The starting design was a 63-residue helical minibinder, modelled against a FabA-like domain from a Deltaproteobacteria bacterium.

Target sequence: MTESSNTWLPLRNVHTTPEGRWESNAQFGSSAEWFSGHFEGYPLLPGVTLLALAAETVKIKGREEGRTLGVLSLLGVRFKDFVFPGSELLISIAAMPPFARANLDFQITCQDKVAAQGVLIVTENAPCE

Starting binder: QFYKMFKNLKKKLKKMTDEEAIEFFFGADDKKLKKPKKLSKKSGGNFKEKMEKLLDRLEKEFQ

Structure prediction before any mutation:
């Protein structure tokens, strides 16, 4: 349903699964700036990009539910496989419960193999500007 | 703001060597390391600078 307007983090199919997880898809072509300079002849997507995709998913789903959510920190993050240009990514995150802070497991798969997994420590912030 | 993840990653990156940073941002689980021998190699001379710029931009986007 929801698509990110952020061209740097172009999420697609942002939705809640029947199991209640927050999911989205992403794919980066070889010209994406995330591959710039790493590495010559062997372009790899940085792990930080995968973390950013997870954070963007939380942001979008939070907004859809009328919540302002942010990723405070990470716990137990592991990068388990390389991500090359053109690979289809699936981001899957536990949905935020009705608490002000929660530990949400996440997993990013690349063509059916786990590329990253870990836990996002997510907080909800009151709009007080 | 409340998106402190990227700020904390920037702080961590500043304390790393280039080798540590490459392993942190591009490493893979030991079960699958046999393919990516290039990642145990040294990056180009400005790798940490590139990662810091990416993290700066991300921090701004998630403020």
């Amino acid at each position: 349903m929801t698509e990110s307007s952020n061209t740097w983090l172009p999420l697609r199919n942002v939705h809640t699964t029947p199991e209640g997880r927050w999911e989205s898809n992403a794919q980066f072509g070889s010209s994406a700036e995330w591959f710039s300079g790493h590495f010559e002849g062997y372009p790899l997507l940085p792990g930080v990009t995968l973390l950013a995709l997870a954070a963007e998913t939380v942001k979008i789903k939070g907004r859809e539910e009328g919540r302002t959510l942010g990723v405070l920190s990470l716990l137990g993050v592991r990068f388990k496989d390389f991500v090359f240009p053109g690979s289809e990514l699936l981001i899957s995150i536990a949905a935020m419960p009705p608490f002000a802070r929660a530990n949400l497991d996440f997993q990013i798969t690349c063509q059916d193999k786990v590329a990253a997994q870990g836990v996002l420590i997510v907080t909800e912030n009151a709009p007080c500007e | 703001q409340f998106y402190k993840m990227f700020k904390n990653l920037k702080k961590k990156l500043k304390k790393m060597t280039d080798e540590e940073a490459i392993e942190f941002f591009f490493g893979a689980d030991d079960k699958k390391l046999k393919k990516p021998k290039k990642l145990s190699k040294k990056s180009g001379g400005n790798f940490k600078e590139k990662m810091e710029k990416l993290l700066d931009r991300l921090e701004k986007e998630f403020q």

The binder's N-terminal residues lay along the target strand around Val71 and Leu72, forming backbone hydrogen bonds. Its second helix set Phe25 and Phe26 against the target stretch from His38 to Val48, its third touched target Phe39, and its fourth ran past target Trp8, Trp34 and Ala52. All structures here were computed, and every ranking is a prediction of binding from the modelled interface, with nothing measured. Each candidate was made from, and compared with, the best design so far, called the template.

The first candidate combined M5W and A28M. Binder Met5, in the first helix, had rested against target Leu51, Val71 and Leu74, while Ala28, in a loop, touched target Asp81 and Phe82. The pair ranked worse. No reliable pose emerged, so although both edits added bulk at existing contacts, neither could be singled out.

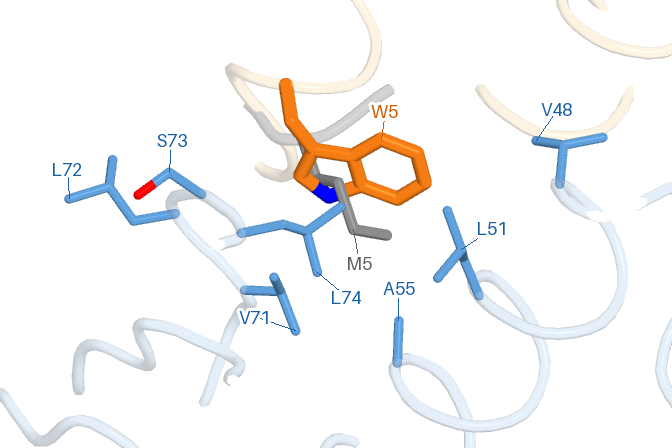
M5W near target Leu51, Val71 and Leu74, with the old side chain gray, the new one orange and target residues blue. In every panel, a dashed line is a polar contact in that particular model; the text follows the consensus of the predictions, so the two can differ.

Next came K32E with E61Y. Lys32, in the binder's third helix, had no lasting contact, while Glu61, in the fourth, touched target Trp8 and made a backbone hydrogen bond to Lys59. This candidate ranked better and became the template. Glu32 stayed clear of the target, but Tyr61 lay against target Leu9 and hydrogen-bonded to Glu56. Trading an acid beside Glu56 for a ring that can donate a hydrogen bond plausibly helped, though the edits were never separated.

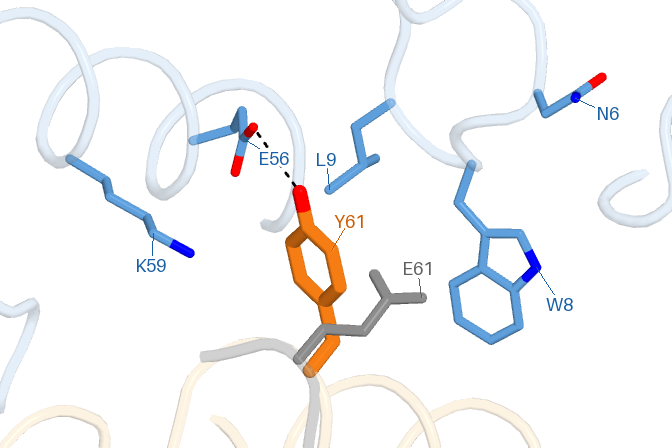
E61Y with target Trp8, Leu9, Glu56 and Lys59.

G45F placed a ring at a binder loop position that had made no consistent contact. The ranking was about the same. Phe45 reached target Gly37 and His38, but binder Lys42 and Ser43 lost touch with target Phe39, so gains and losses may have cancelled.

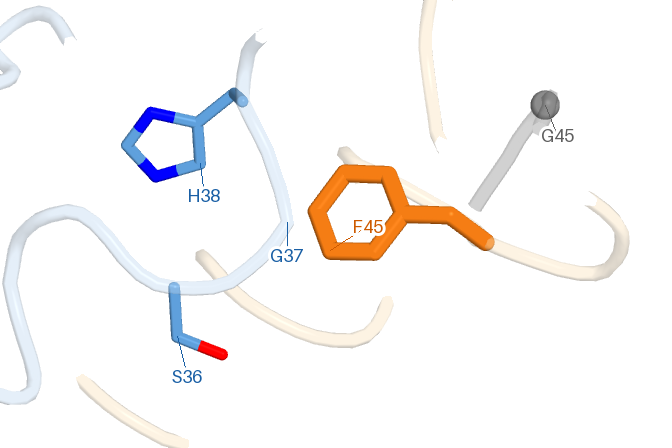
G45F by target Gly37 and His38, with the old binder laid onto the new pose.

I22L altered a second-helix residue that leaned on target Phe39. It ranked level with the template. Leucine kept that contact, suggesting that either isomer supplied enough hydrophobic surface.

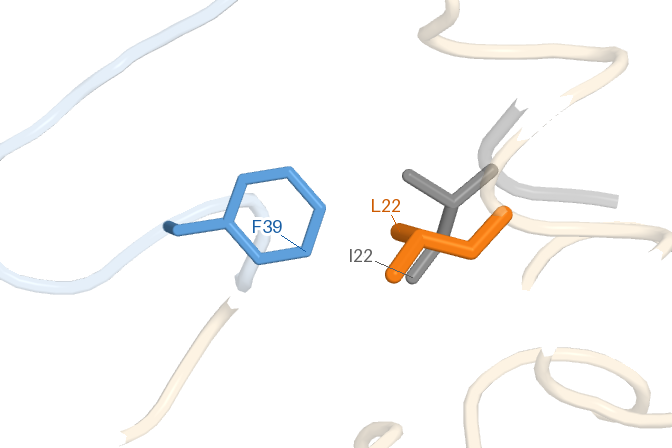
I22L beside target Phe39.

Binder Lys42, in the third helix, also touched target Phe39, and the next edit was K42R. Again the ranking hardly moved. Arginine added contacts with target Glu40 and Tyr42, including hydrogen bonds to the Glu40 backbone. Such bonds may gain little when water can satisfy the same groups.

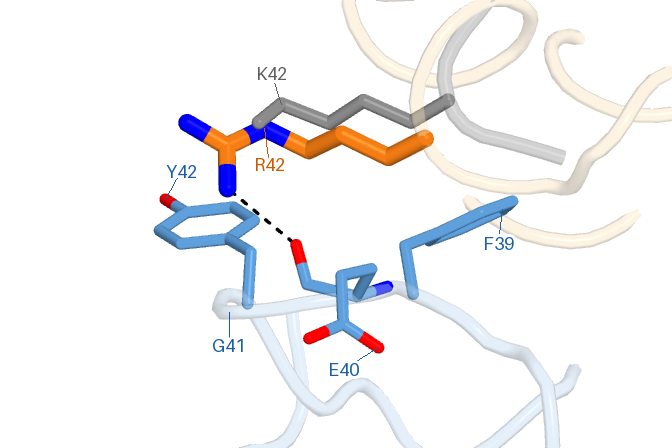
K42R with target Phe39, Glu40 and Tyr42.

L58Q changed a fourth-helix leucine nestled among target Trp8, Trp34 and Ala52. The candidate ranked far worse, and the model could not place it with confidence. A polar amide was probably a poor substitute for leucine between those rings, since burying it without hydrogen-bond partners is costly.

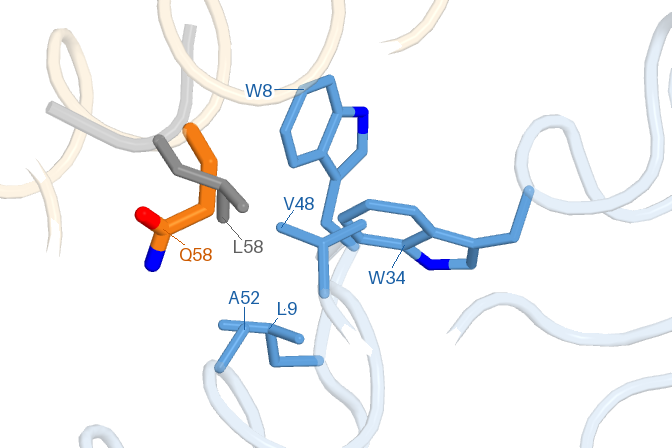
L58Q near target Trp8, Trp34 and Ala52, with the variant laid onto the earlier design's pose.

One position earlier, binder Arg57 lay against target Trp8 and formed a salt bridge with Glu33. R57K left the ranking essentially unchanged. Lysine preserved both interactions, so a long, positively charged side chain seemed sufficient.

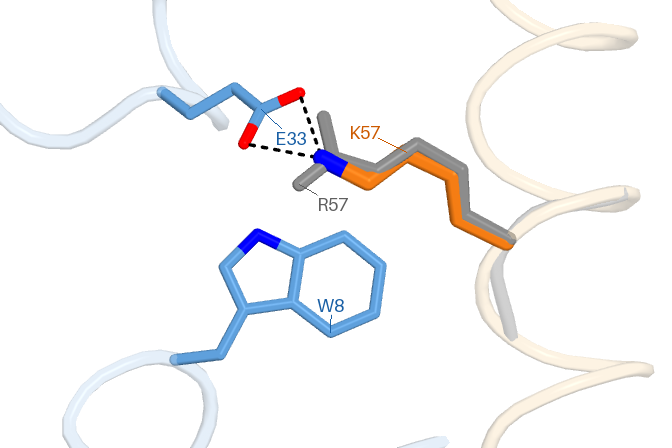
R57K with target Trp8 and Glu33.

L58F returned to the leucine by target Trp8, Trp34 and Ala52. It ranked worse. Phenylalanine retained those neighbours and also reached target Leu9, Val48 and Thr49, while binder Leu39 and Lys50 lost contacts elsewhere. The ring may have been too large to fit without shifting the binder, despite touching more of the target.

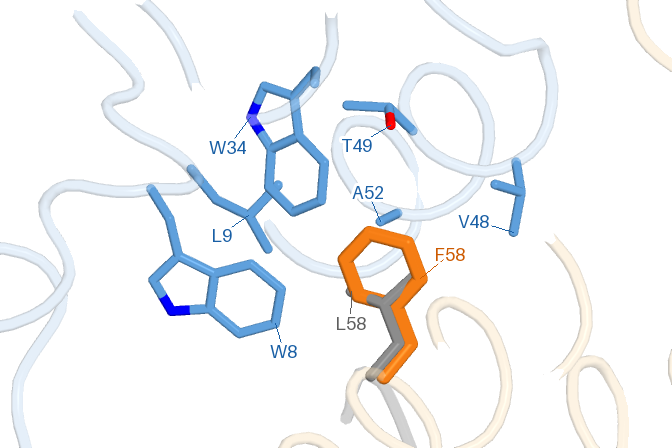
L58F among target Trp8, Leu9, Trp34, Val48, Thr49 and Ala52.

F25A was then paired with L58K. Binder Phe25, in the second helix, had covered target Gly47 and Val48, with a backbone hydrogen bond to Gly47, and Leu58 occupied the tryptophan site. Together the edits ranked far worse and gave no trustworthy pose. A buried charge at position 58 would fit the glutamine result, but losing the ring at 25 could also have contributed.

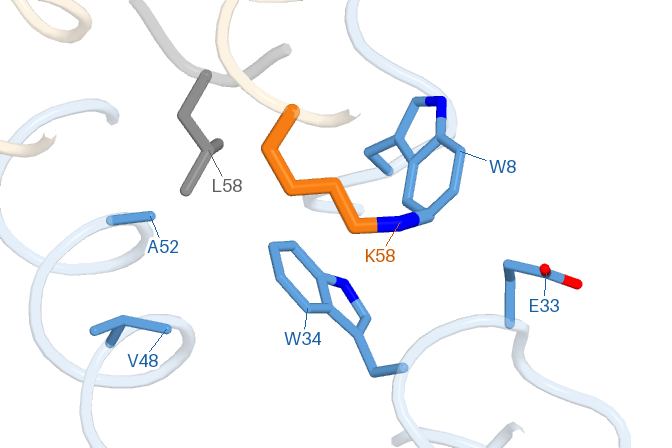
L58K near target Trp8, Trp34 and Ala52.

P36L replaced a third-helix proline that had no regular contact with the target. This one ranked far better and took over as the template. Leu36 settled against target Phe39, Tyr42, Leu44 and Phe82, and binder Glu32 and Ala28 also met Phe82. The leucine apparently filled an unused hydrophobic patch, and removing proline may have steadied the helix as well.

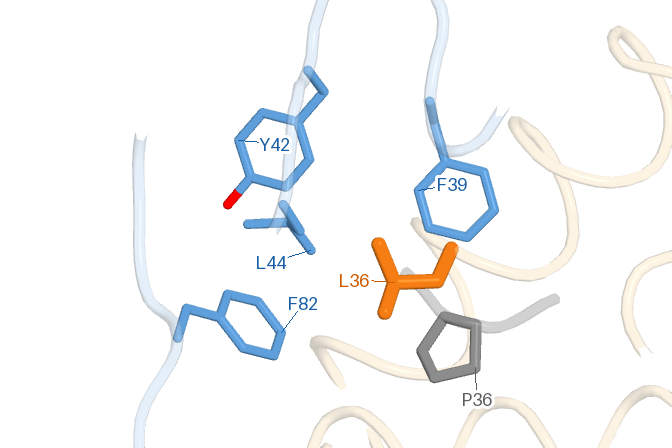
P36L with target Phe39, Tyr42, Leu44 and Phe82, the old binder laid onto the new pose.

The following candidate carried E32Y and L54A. Binder Glu32 now touched target Phe82, and Leu54, in the fourth helix, rested on target Trp34. It ranked worse than the template. Tyr32 still met Phe82, but Ala54 only grazed the target's tryptophans, and binder Phe26 and Ala28 lost Phe82. Either reduced cover over Trp34 or crowding near Phe82 could have been responsible.

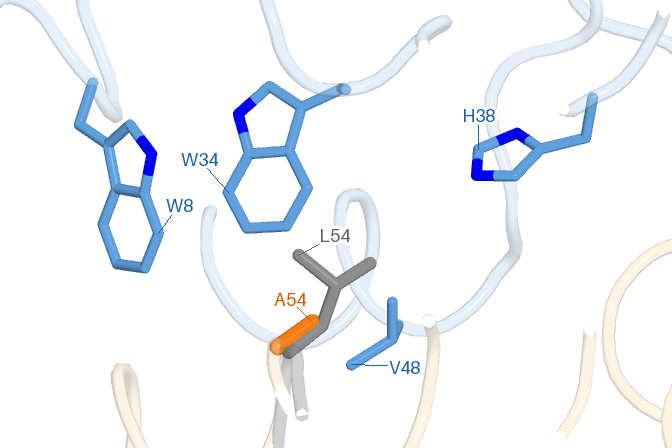
L54A near target Trp8 and Trp34.

Binder Phe24, in the second helix, lay against target Val77 and Phe79. With F24H, the design ranked worse. Histidine scarcely reached Phe79, and nearby binder Phe26 lost target His38, Leu45 and Phe82. The smaller, more polar ring probably suited this greasy surface less well and loosened its neighbour too.

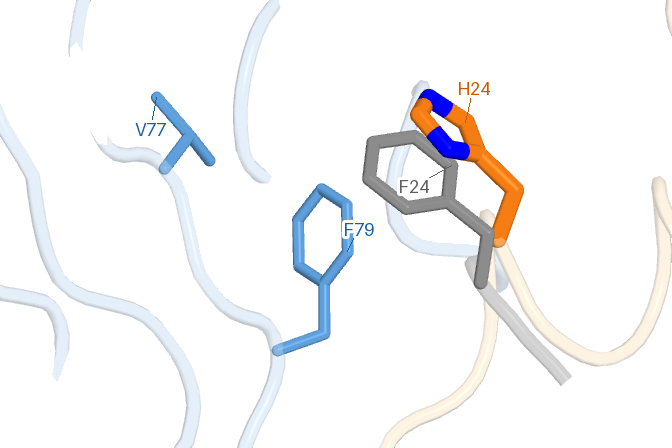
F24H with target Val77 and Phe79.

M5W was then tried alone, at a methionine that touched target Val71 and Leu74 and made a backbone hydrogen bond to Leu72. It ranked far worse. Tryptophan kept these contacts and added target Leu51, Ala52, Ala55 and Ser73, while binder Phe24 and Tyr61 each lost a partner. The rigid indole likely overfilled a space that suited flexible methionine, which could also account for the first candidate's result.

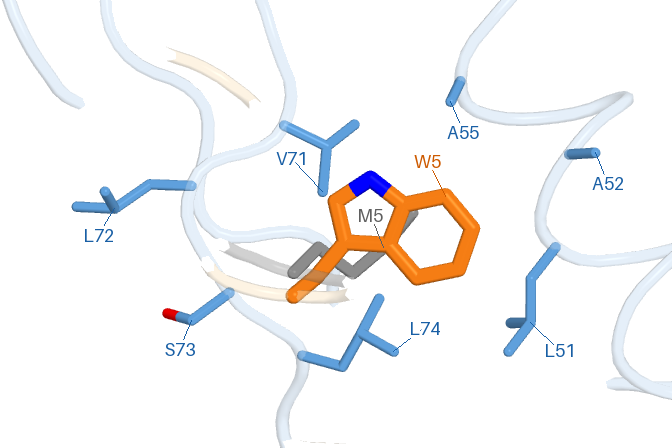
M5W among target Leu51, Ala52, Ala55, Val71 and Leu74.

L36D put an acid where binder Leu36 contacted target Phe39, Tyr42, Leu44 and Phe82. The result was a far worse ranking. Aspartate only brushed Phe82, and binder Lys35 and Ser40 lost their target contacts. Since aspartate also lacked proline's ring, this suggested that leucine's hydrophobic side chain mattered beyond simply replacing proline.

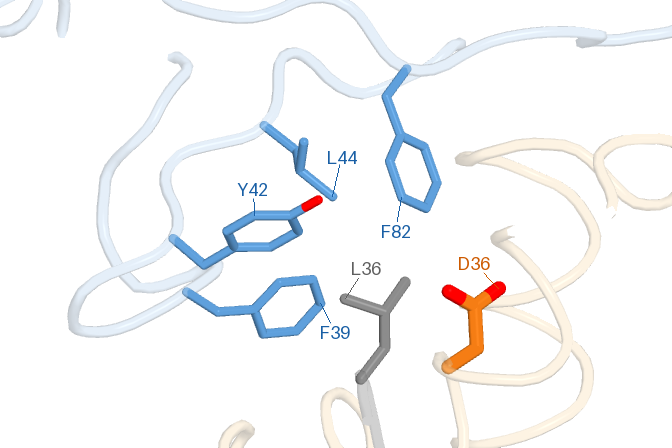
L36D with target Phe39, Tyr42, Leu44 and Phe82.

E32D shortened the binder glutamate beside target Phe82. It ranked neither better nor worse. Aspartate maintained the contact, so the exact length of this acid appeared unimportant.

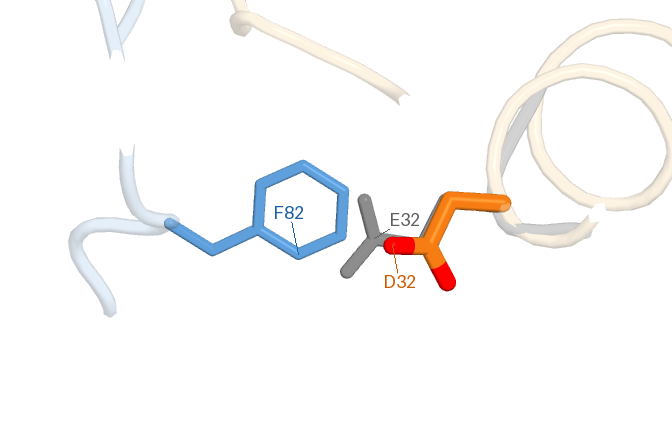
E32D beside target Phe82.

In the binder's fourth helix, Lys50 touched target Gly37 before the edit K50S. The two versions ranked about equally. Serine made only glancing contact with target Ser36 and His38, implying that the lysine had contributed little.

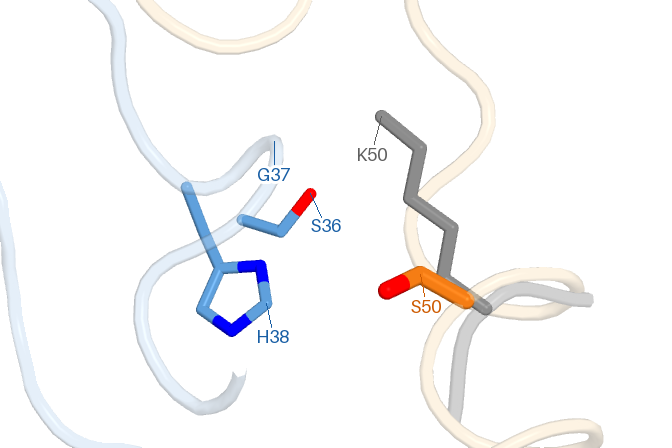
K50S near target Ser36, Gly37 and His38.

K4I changed a residue at the start of the binder's first helix that lay on target Leu72. The candidate ranked better and became the new template. Ile4 kept that contact and regained a backbone hydrogen bond with target Val71, present in the starting design. Binder Tyr3 and Asn8 also bonded to the backbones of target Lys59 and Leu72, respectively. A branched hydrophobic side chain probably suited Leu72 and helped hold this segment against the strand.

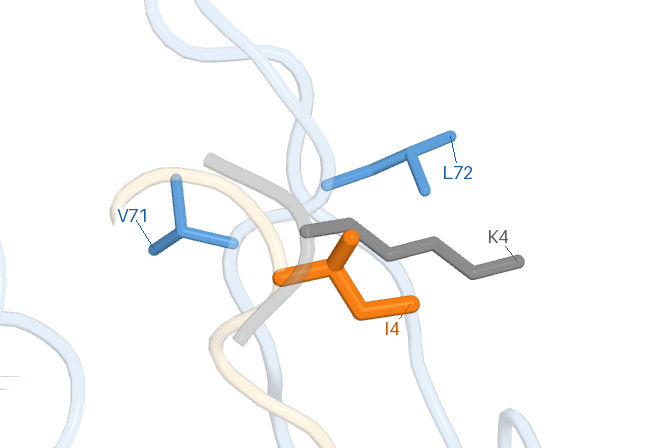
K4I with target Val71 and Leu72.

L55M swapped a fourth-helix leucine that touched target Val48. It ranked worse. Methionine still reached Val48, but binder Tyr3 lost its hydrogen bonds to the target backbone and Met5 lost target Leu51. The local contact did not explain the drop, though a change in shape may have disturbed the binder's N-terminal segment.

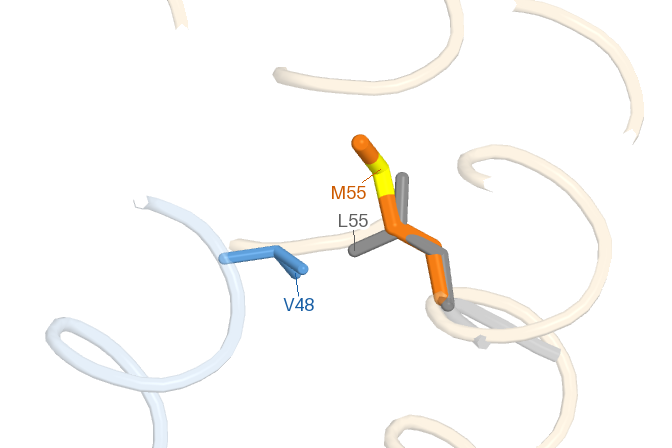
L55M beside target Val48.

The best design overall carried K4I, K32E, P36L and E61Y. It ranked far better than the start, and its interface was predicted with confidence.

Final binder: QFYIMFKNLKKKLKKMTDEEAIEFFFGADDKELKKLKKLSKKSGGNFKEKMEKLLDRLEKYFQ

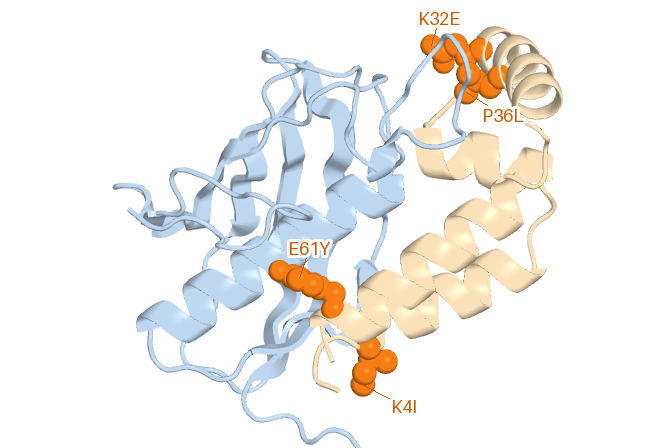
The final complex, with the target pale blue, the binder pale orange and side chains that differ from the start as orange spheres.

Taken together, the predictions favored well-fitted hydrophobic side chains at several patches on this target. Leucine at binder position 36 suited target Phe39, Tyr42, Leu44 and Phe82, and leucine at 58 suited Trp8, Trp34 and Ala52. Along the target strand, they favored isoleucine at 4 and methionine at 5, supported by backbone hydrogen bonds to Val71 and Leu72. Phenylalanine was preferred at 24, beside target Phe79, and leucine at 55, on target Val48. Binder Phe25, Leu54 and Tyr61 also looked worth keeping, although each was changed only alongside another edit.

Binder positions 22, 32, 42 and 57 tolerated conservative swaps, and 45 and 50 accepted bigger ones without benefit. The models argued against polar or charged side chains at 24, 36 and 58, and against oversized rings at 5 and 58, where touching more target residues came with weaker predicted binding.